Student: The target is a bacterial YCII-related domain-containing protein, with this sequence: MKFLVSVIDSQTRSPHTPQEIKAIDDFNDKLSAHGQRIFAGGLDSPASAIVFDNRNGANKSSEGPFISSDEFFSGFWIIEAESMEIAKELAAEGSRSCNRKVELRPLLG

The starting design is an 88-residue minibinder: GLSEEEKEILRENEEAFKGDSFKEWMRRQMILRYLAFEIGERFGLSISKRREFARRLIRVVRENPPKDAEEAMEILEEVLEEFLEENR

In silico complex, binder last:
Amino acid sequence: MKFLVSVIDSQTRSPHTPQEIKAIDDFNDKLSAHGQRIFAGGLDSPASAIVFDNRNGANKSSEGPFISSDEFFSGFWIIEAESMEIAKELAAEGSRSCNRKVELRPLLG
Amino acid sequence: GLSEEEKEILRENEEAFKGDSFKEWMRRQMILRYLAFEIGERFGLSISKRREFARRLIRVVRENPPKDAEEAMEILEEVLEEFLEENR
């Protein structure tokens, strides 16, 4: 089963510390060692986002995130896990490692 | 200039600058962003300016990859000096 684990950040939070960066790196190594890490990445600031809306031929675009919020996605993992229970454990560990909120969401299929 | 503590962070994370993998690039970006915010705070930059400095630093490092921590320090010092001159 595949899952998206999204890292949630806020406008007031500082960048990851060296200790957090090490913990994230160690977590990524553990995921890889168990075949559970499909992909991971960081996201730039919401100010760097662009929204395109061509529903029904609208031909609209705007700079910035699709929703204005104090919290935003700053990174993610795409993981492989045998069950939802294992995925929950991995998401909780990911949250501890990066010292951030995370959202666990199953991929369709 | 960089503080001795800031230089030591680069030295402790030198492995992130030696490789070309996506994992190493991600680690470089996180370290550079952290340092840009610490340095920017020390020079009195607003949070918005610290983000701008971090983006520029990451771009310059991507375009001119350092081989080790010493080259990373030289790049960071040069970008810092230029950024501070522009934002006086």
């Amino acid at each position: 089963m595949k899952f998206l684990v999204s890292v949630i950040d806020s406008q007031t939070r500082s960048p990851h510390t060296p200790q957090e960066i090490k913990a994230i790196d160690d977590f990524n190594d553990k995921l890889s060692a168990h075949g559970q890490r499909i992909f991971a990445g960081g996201l730039d600031s919401p100010a760097s986002a662009i929204v395109f809306d061509n529903r029904n031929g609208a031909n609209k675009s705007s700079e910035g995130p699709f929703i204005s919020s104090d919290e935003f996605f700053s990174g993610f993992w795409i993981i492989e896990a045998e069950s939802m229970e294992i995925a929950k454990e991995l998401a909780a560990e990911g949250s501890r490692s990066c010292n951030r909120k995370v959202e666990l969401r199953p991929l369709l299929g | 200039g960089l503080s001795e503590e800031e230089k030591e962070i680069l030295r402790e994370n030198e492995e992130a600058f030696k490789g070309d993998s996506f994992k190493e690039w991600m680690r470089r970006q996180m370290i550079l962003r952290y340092l840009a915010f610490e340095i920017g705070e020390r020079f009195g930059l607003s949070i918005s300016k610290r983000r701008e400095f971090a983006r520029r630093l990451i771009r310059v490092v991507r375009e001119n990859p350092p081989k080790d921590a010493e080259e990373a320090m030289e790049i960071l010092e040069e970008v810092l000096e230029e950024f501070l001159e522009e934002n006086r």

Where do they meet?

Tutor: Mainly along the binder's second helix, which lies against the target's Pro15, Thr17, Pro18 and Ile21 and forms salt bridges with its Asp25 and Asp29. The third helix reaches target Gln11. Every structure and binding effect here is computed, not measured.

Student: The first step is F37W, in the second helix, where Phe37 rests on target Pro15. Is it likely to make the binder stickier?

Tutor: Yes, likely stickier, so it becomes the current lead. Trp37 covers the target loop from Thr12 through Pro15, and binder Met30 and Ile47 gain contacts, though Lys23 loses its bridge to target Asp25. The broader ring probably buries more of the loop.

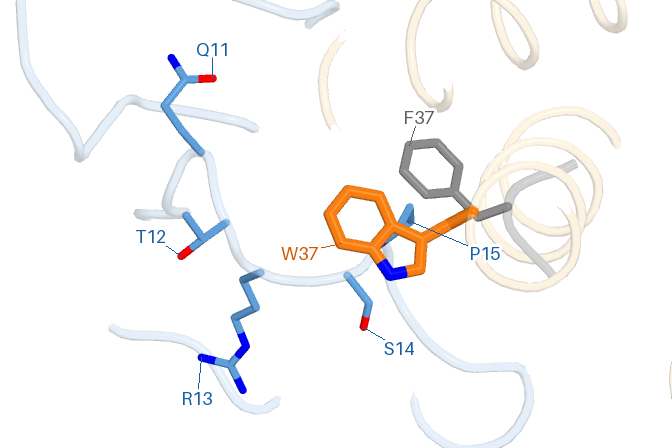
F37W beside target Gln11 to Pro15, with the old side chain gray, the new one orange and target residues blue. The close-ups each come from a single predicted structure, whose polar contacts are dashed; only those that persist from model to model count as bonds in the text.

Student: Next is Y34S+I47T. Tyr34 lies on target Thr17 and Pro18, and Ile47 on Thr12. Is the variant predicted to retain less affinity than the current lead?

Tutor: Yes, far less, and it cannot be placed reliably on the target. Smaller, polar side chains probably give up useful nonpolar surface, though either change could be responsible.

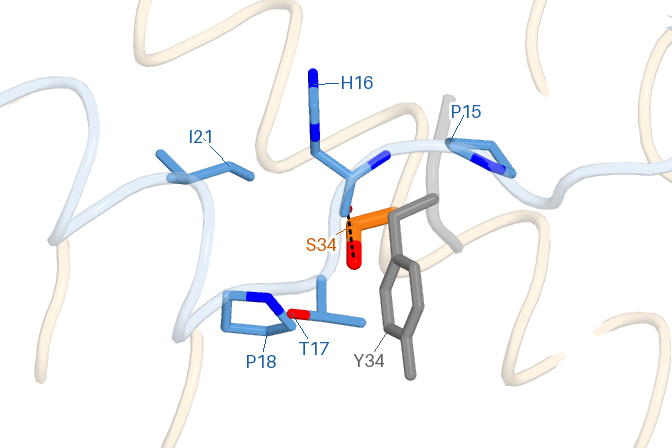
Y34S with target Pro15 to Pro18 and Ile21.

Student: In K23R+Q29M, Lys23 pairs with target Asp29, while Gln29 has no lasting contact. Would this be expected to mature affinity?

Tutor: Yes, predicted affinity matures, and both changes are carried forward. Arg23 bridges target Asp25 and Asp29, and binder Phe22 settles against the target's strand residues Phe39 and Gly41. Arginine's broad charged tip plausibly suits neighboring acids. Met29 makes no steady contact, but its share cannot be separated.

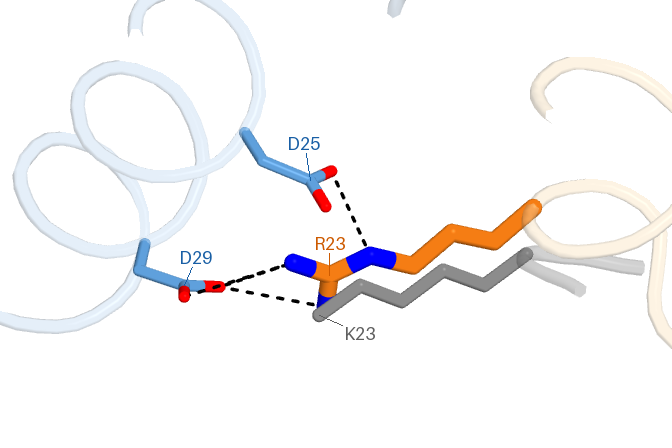
K23R with target Asp25 and Asp29.

Student: What about R27M+R51H? Arg27 forms a salt bridge with target Asp25. Arg51 touches target Gln11 and hydrogen-bonds to the backbone of Ser10, Gln11 and Arg13. Is this a stronger binder in the model?

Tutor: Yes, predicted stronger, and it becomes the current lead. Met27 lies against Asp25, which binder Arg23 still pairs with. His51 keeps its contact and backbone bond with Gln11. Losing polar bonds evidently need not hurt; perhaps compact histidine fits this loop more comfortably, though the pair shares the credit.

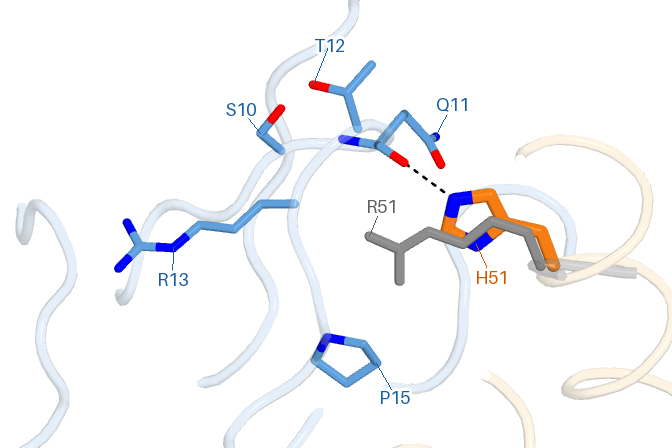
R51H with target Ser10 to Arg13 and Pro15.

Student: D68S alters a binder loop residue with no steady target contact. Is it likely to add stickiness?

Tutor: No, likely about unchanged, so the current lead stays. Ser68 is also away from the interface, which probably explains the indifference.

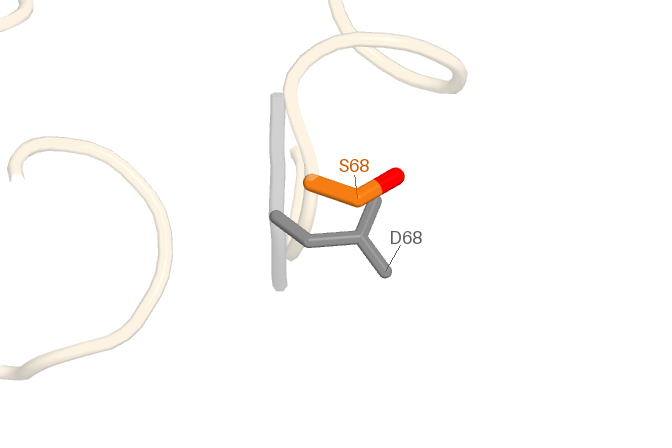
D68S, with no target residue near enough to draw.

Student: H51R+E63R changes the third helix. His51 bonds to target Gln11, and Glu63 has no regular partner on the target. Is less affinity expected?

Tutor: Yes, it is predicted to retain less. Arg51 regains its backbone bonds and Arg63 stays out of contact, while binder Trp37 loses target Thr12. Arginine may disturb the neighboring tryptophan's fit.

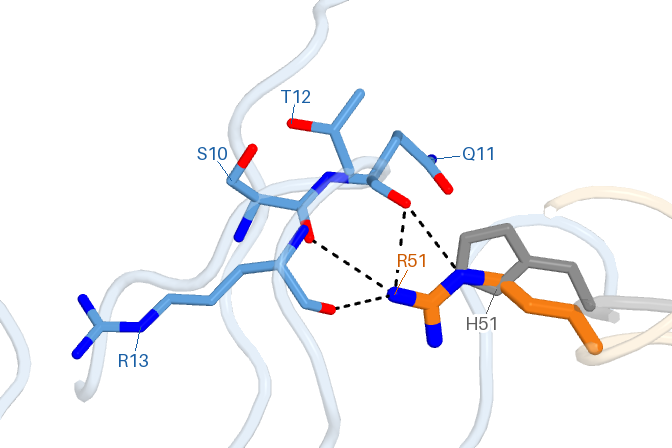
H51R with target Ser10 to Arg13.

Student: And H51R alone, replacing that histidine at target Gln11? Would it count as affinity-maturing in the prediction?

Tutor: No, predicted affinity erodes sharply. The backbone bonds return, but binder Met30 loses target His16, and binder Arg55 loses target Ser45 and Ala47. This isolates histidine as the better residue here, perhaps because it lets the surrounding contacts form. The contacts don't explain why adding E63R softens the loss.

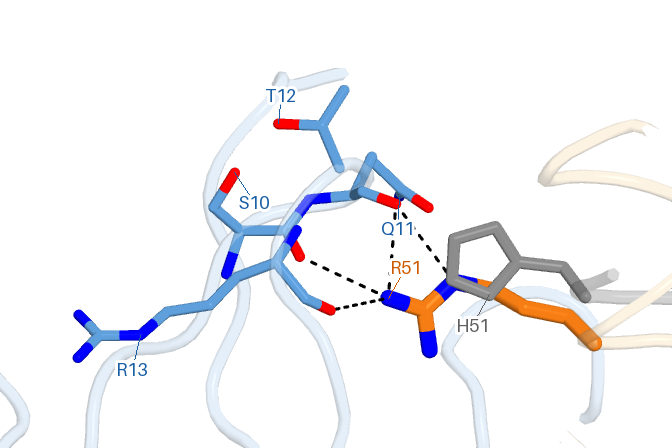
H51R on its own, beside target Ser10 to Arg13.

Student: In I9Y+L76I, Ile9 of the first helix only grazes target Pro18, and Leu76 of the fourth has no steady contact. Is the modelled binding stronger?

Tutor: No, it is predicted to be weaker. Tyr9 meets Pro18, and Ile76 remains off the interface. Binder Phe22 trades target Phe39 and Gly41 for Arg37 and Ala40, and binder Met30 loses target His16. The gain at the edge may unsettle other contacts.

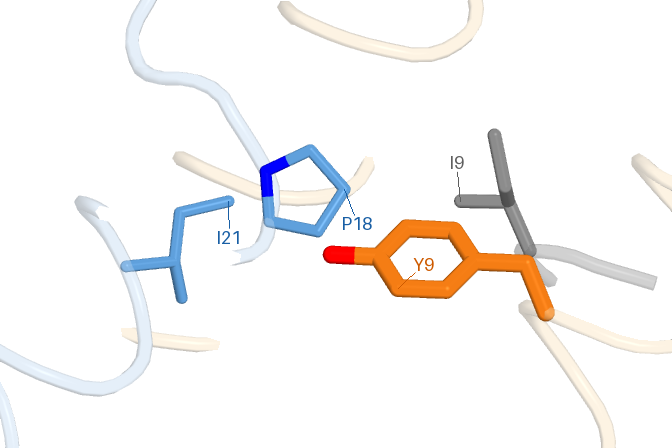
I9Y with target Pro18 and Ile21.

Student: Then comes W37M+R62N. Trp37 covers target Thr12 to Pro15, and Arg62 pairs with target Asp44. Is the binder likely to be stickier?

Tutor: No, likely much less sticky, with no dependable binding arrangement. Removing both a broad ring and a complementary charge plausibly costs support on separate parts of the target, but neither change is isolated.

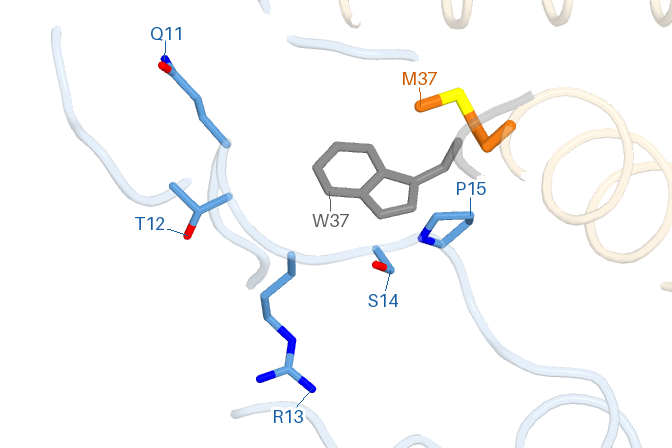
W37M with target Gln11 to Pro15.

Student: Take I9Y alone, where Ile9 skims target Pro18. Does it retain less computed affinity?

Tutor: Yes, the prediction is lower. Tyr9 again sits on Pro18 and binder Met27 gains target Ile21, but Met30 loses target His16, and Trp37 and Ile47 lose target Thr12. Tyrosine suffices for a loss without L76I, possibly by nudging the binder off the loop.

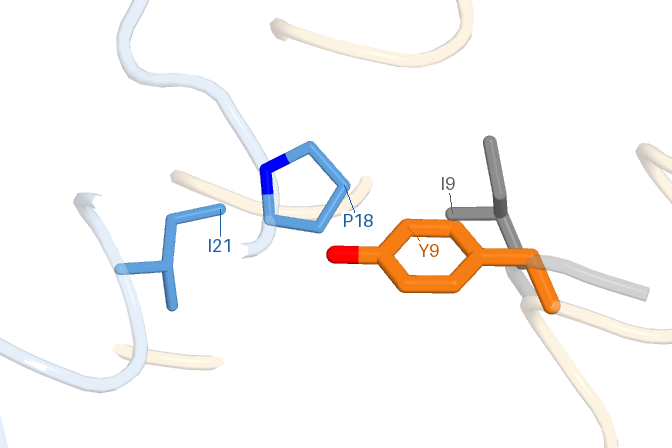
I9Y on its own, beside target Pro18 and Ile21.

Student: W37F+H51R restores starting residues where Trp37 spans target Thr12 to Pro15 and His51 holds Gln11. Would affinity be expected to mature?

Tutor: No, it erodes greatly in the model. Phe37 reaches only Pro15, while Arg51 hydrogen-bonds to Gln11. Binder Ile47 loses target Thr12, and Met30 loses target His16. Poorer loop coverage is a likely cause, consistent with the separate comparisons at both positions.

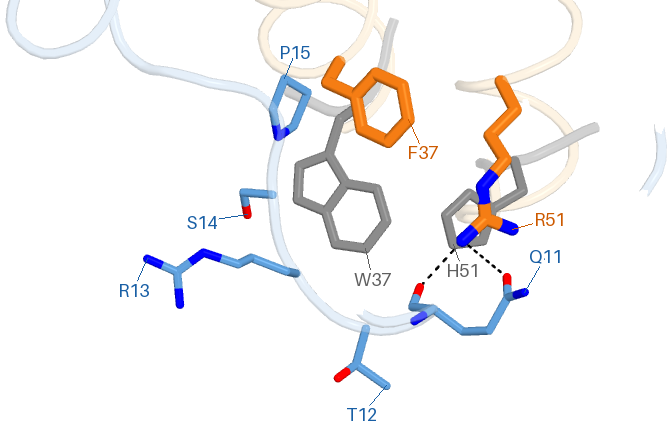
W37F+H51R with target Gln11 to Pro15.

Student: F22N+W37E replaces Phe22, against target Phe39 and Gly41, and Trp37, over the Thr12 to Pro15 loop. Is it a stronger binder by prediction?

Tutor: No, it is predicted to be far weaker. Asn22 keeps Phe39 and hydrogen-bonds to target Arg37 and the Ala40 backbone. Glu37 touches only Pro15, and binder His51 loses target Gln11. Polar groups are costly to take out of water, and probably replace the buried rings poorly.

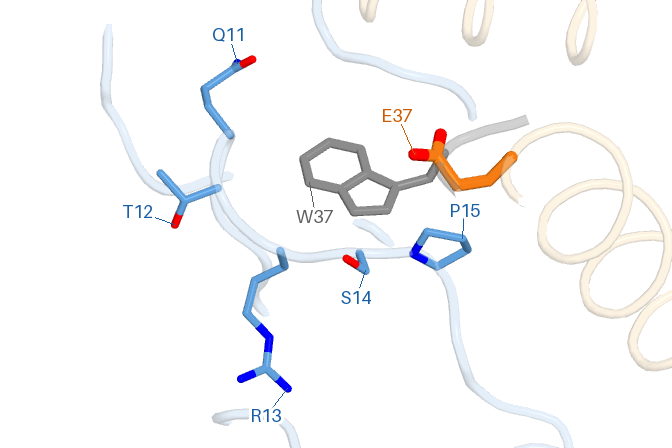
W37E with target Gln11 to Pro15.

Student: A16L sits in the first helix, where Ala16 has no lasting target contact. Is it likely to make the binder stickier?

Tutor: No, likely much the same, and it is not kept. Leu16 finds no steady partner either. Binder Met27 gains target Ile21 while Phe22 loses target Gly41, shifts that may offset each other.

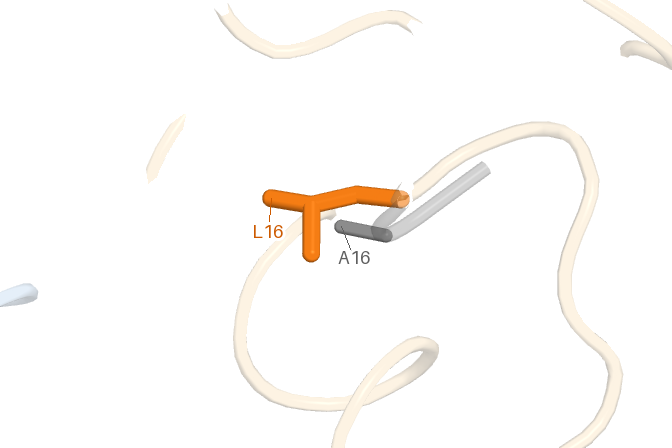
A16L, with no target residue within drawing range.

Student: With E38R, the charge flips on second-helix Glu38, which just brushes target Ser14. Is it expected to retain less affinity?

Tutor: No, predicted affinity is about the same, and the current lead stands. Arg38 makes no steady contact, so charge at this fringe seems to matter little.

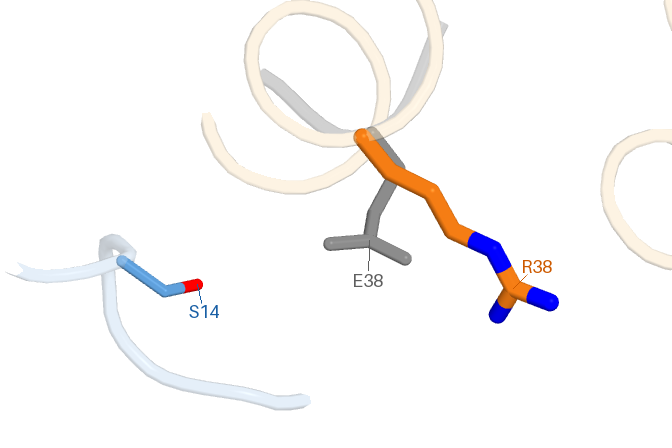
E38R with target Ser14.

Student: In R33W+H51T, Arg33 leans on target Pro15 and His51 bonds to target Gln11. Would the model call this affinity-maturing?

Tutor: No, computed affinity erodes heavily. Trp33 keeps Pro15, but Thr51 loses its hold on the target, and binder Trp37 loses target Thr12. New polar bonds from binder Arg55 to target Asp44 and Ser45 do not compensate. Threonine may be too short, though Trp33 could also contribute.

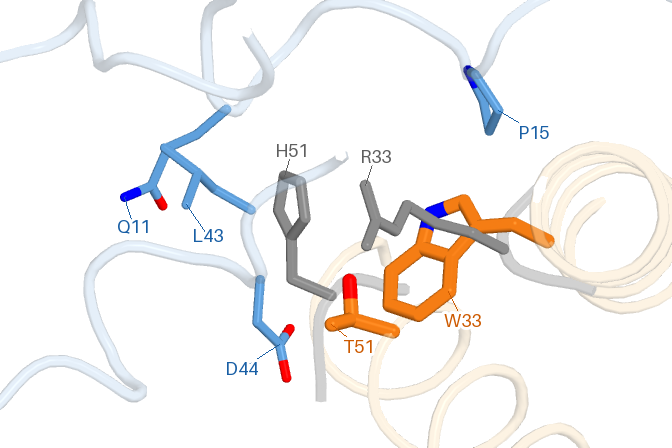
R33W+H51T with target Gln11, Pro15, Leu43 and Asp44.

Student: How about I9L+M26Y? Ile9 lightly touches target Pro18, and Met26 lies on target Gly41. Is the predicted binding stronger?

Tutor: No, it is modelled as weaker. Leu9 meets Pro18, while Tyr26 only skims target Ile24 and Gly42. Glycine leaves the strand's backbone exposed, and flexible methionine may fit there better than a rigid ring, though I9L could share the blame.

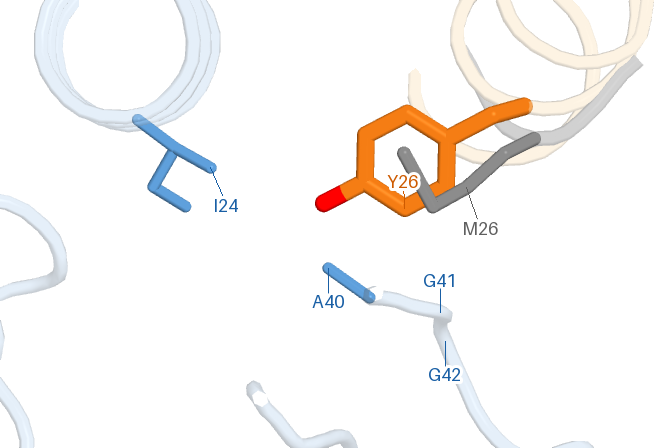
M26Y with target Ile24 and Ala40 to Gly42.

Student: M30P+W37F alters Met30, against target His16 and Ile21, and Trp37, across Thr12 to Pro15. Is it likely to be stickier?

Tutor: No, likely far less sticky. The binder shifts, with Pro30 keeping only Ile21 and Phe37 only Ser14 and Pro15. Binder Phe22 loses its strand contacts, and Arg23 loses target Asp25, which binder Arg28 picks up. Proline probably distorts the main binding helix, compounding the smaller ring.

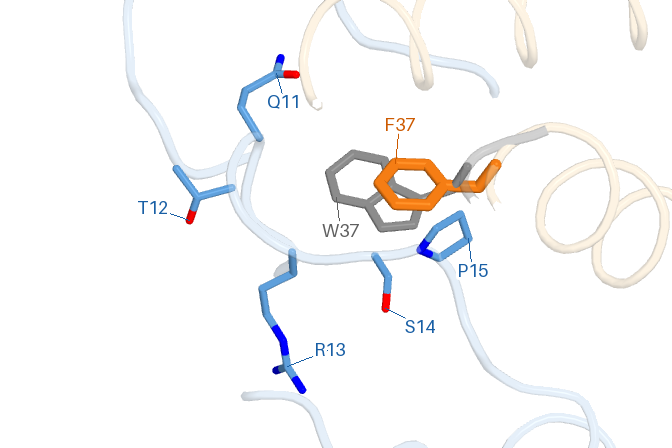
W37F with target Gln11 to Pro15.

Student: In Y34M+R55A, Tyr34 rests on target Thr17 and Pro18, and Arg55 on target Ser45 and Ala47. Is it predicted to retain less affinity?

Tutor: Yes, much less. Met34 keeps only Pro18, Ala55 loses contact, and binder Trp37 loses target Thr12. Both replacements probably cover too little surface, but their costs cannot be separated.

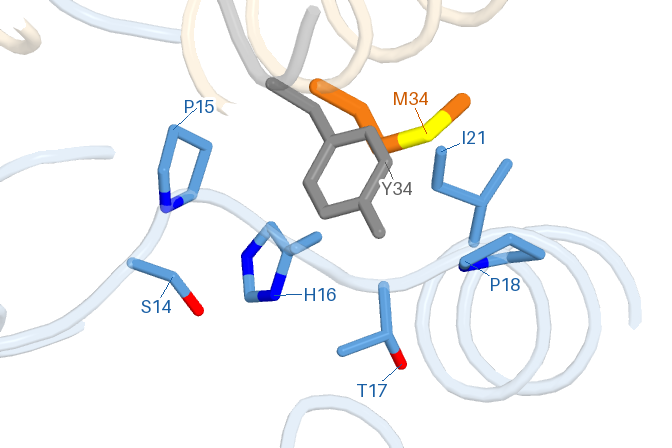
Y34M with target Ser14 to Pro18 and Ile21.

Student: Which design comes out best overall?

Tutor: The one carrying K23R+R27M+Q29M+F37W+R51H. It is predicted to bind far better than the start, with a confidently modelled interface: GLSEEEKEILRENEEAFKGDSFREWMMRMMILRYLAWEIGERFGLSISKRHEFARRLIRVVRENPPKDAEEAMEILEEVLEEFLEENR

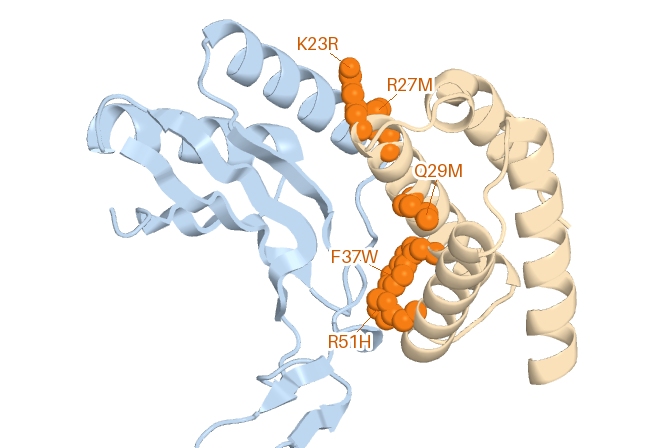
The final complex, with the target pale blue, the binder pale orange and side chains differing from the start as orange spheres.

Student: So what does this target want from a binder?

Tutor: The predictions favor close coverage of its Gln11 to Pro18 loop. The clearest preferences are a broad tryptophan at binder position 37 and a compact histidine at 51, bonded to the target's Gln11 backbone. Around them, the best design puts binder Tyr34 on target Thr17 and Pro18, Ile47 on Thr12, Arg33 on Pro15, and nonpolar Met30 and Ile31 on Ile21.

Beyond that loop, they favor keeping binder Phe22 and Met26 against the target's strand at Gly41, Arg55 by Ser45 and Ala47, and positive charges facing the acids: Arg23 at Asp25 and Asp29, and Arg62 at Asp44. These supporting preferences rest on combined changes, so they are less certain.

The predictions argue against arginine at 51, tyrosine at 9 and, more tentatively, proline in the second helix or smaller, polar replacements for the interface rings. They favor a snug overall fit above extra hydrogen bonds.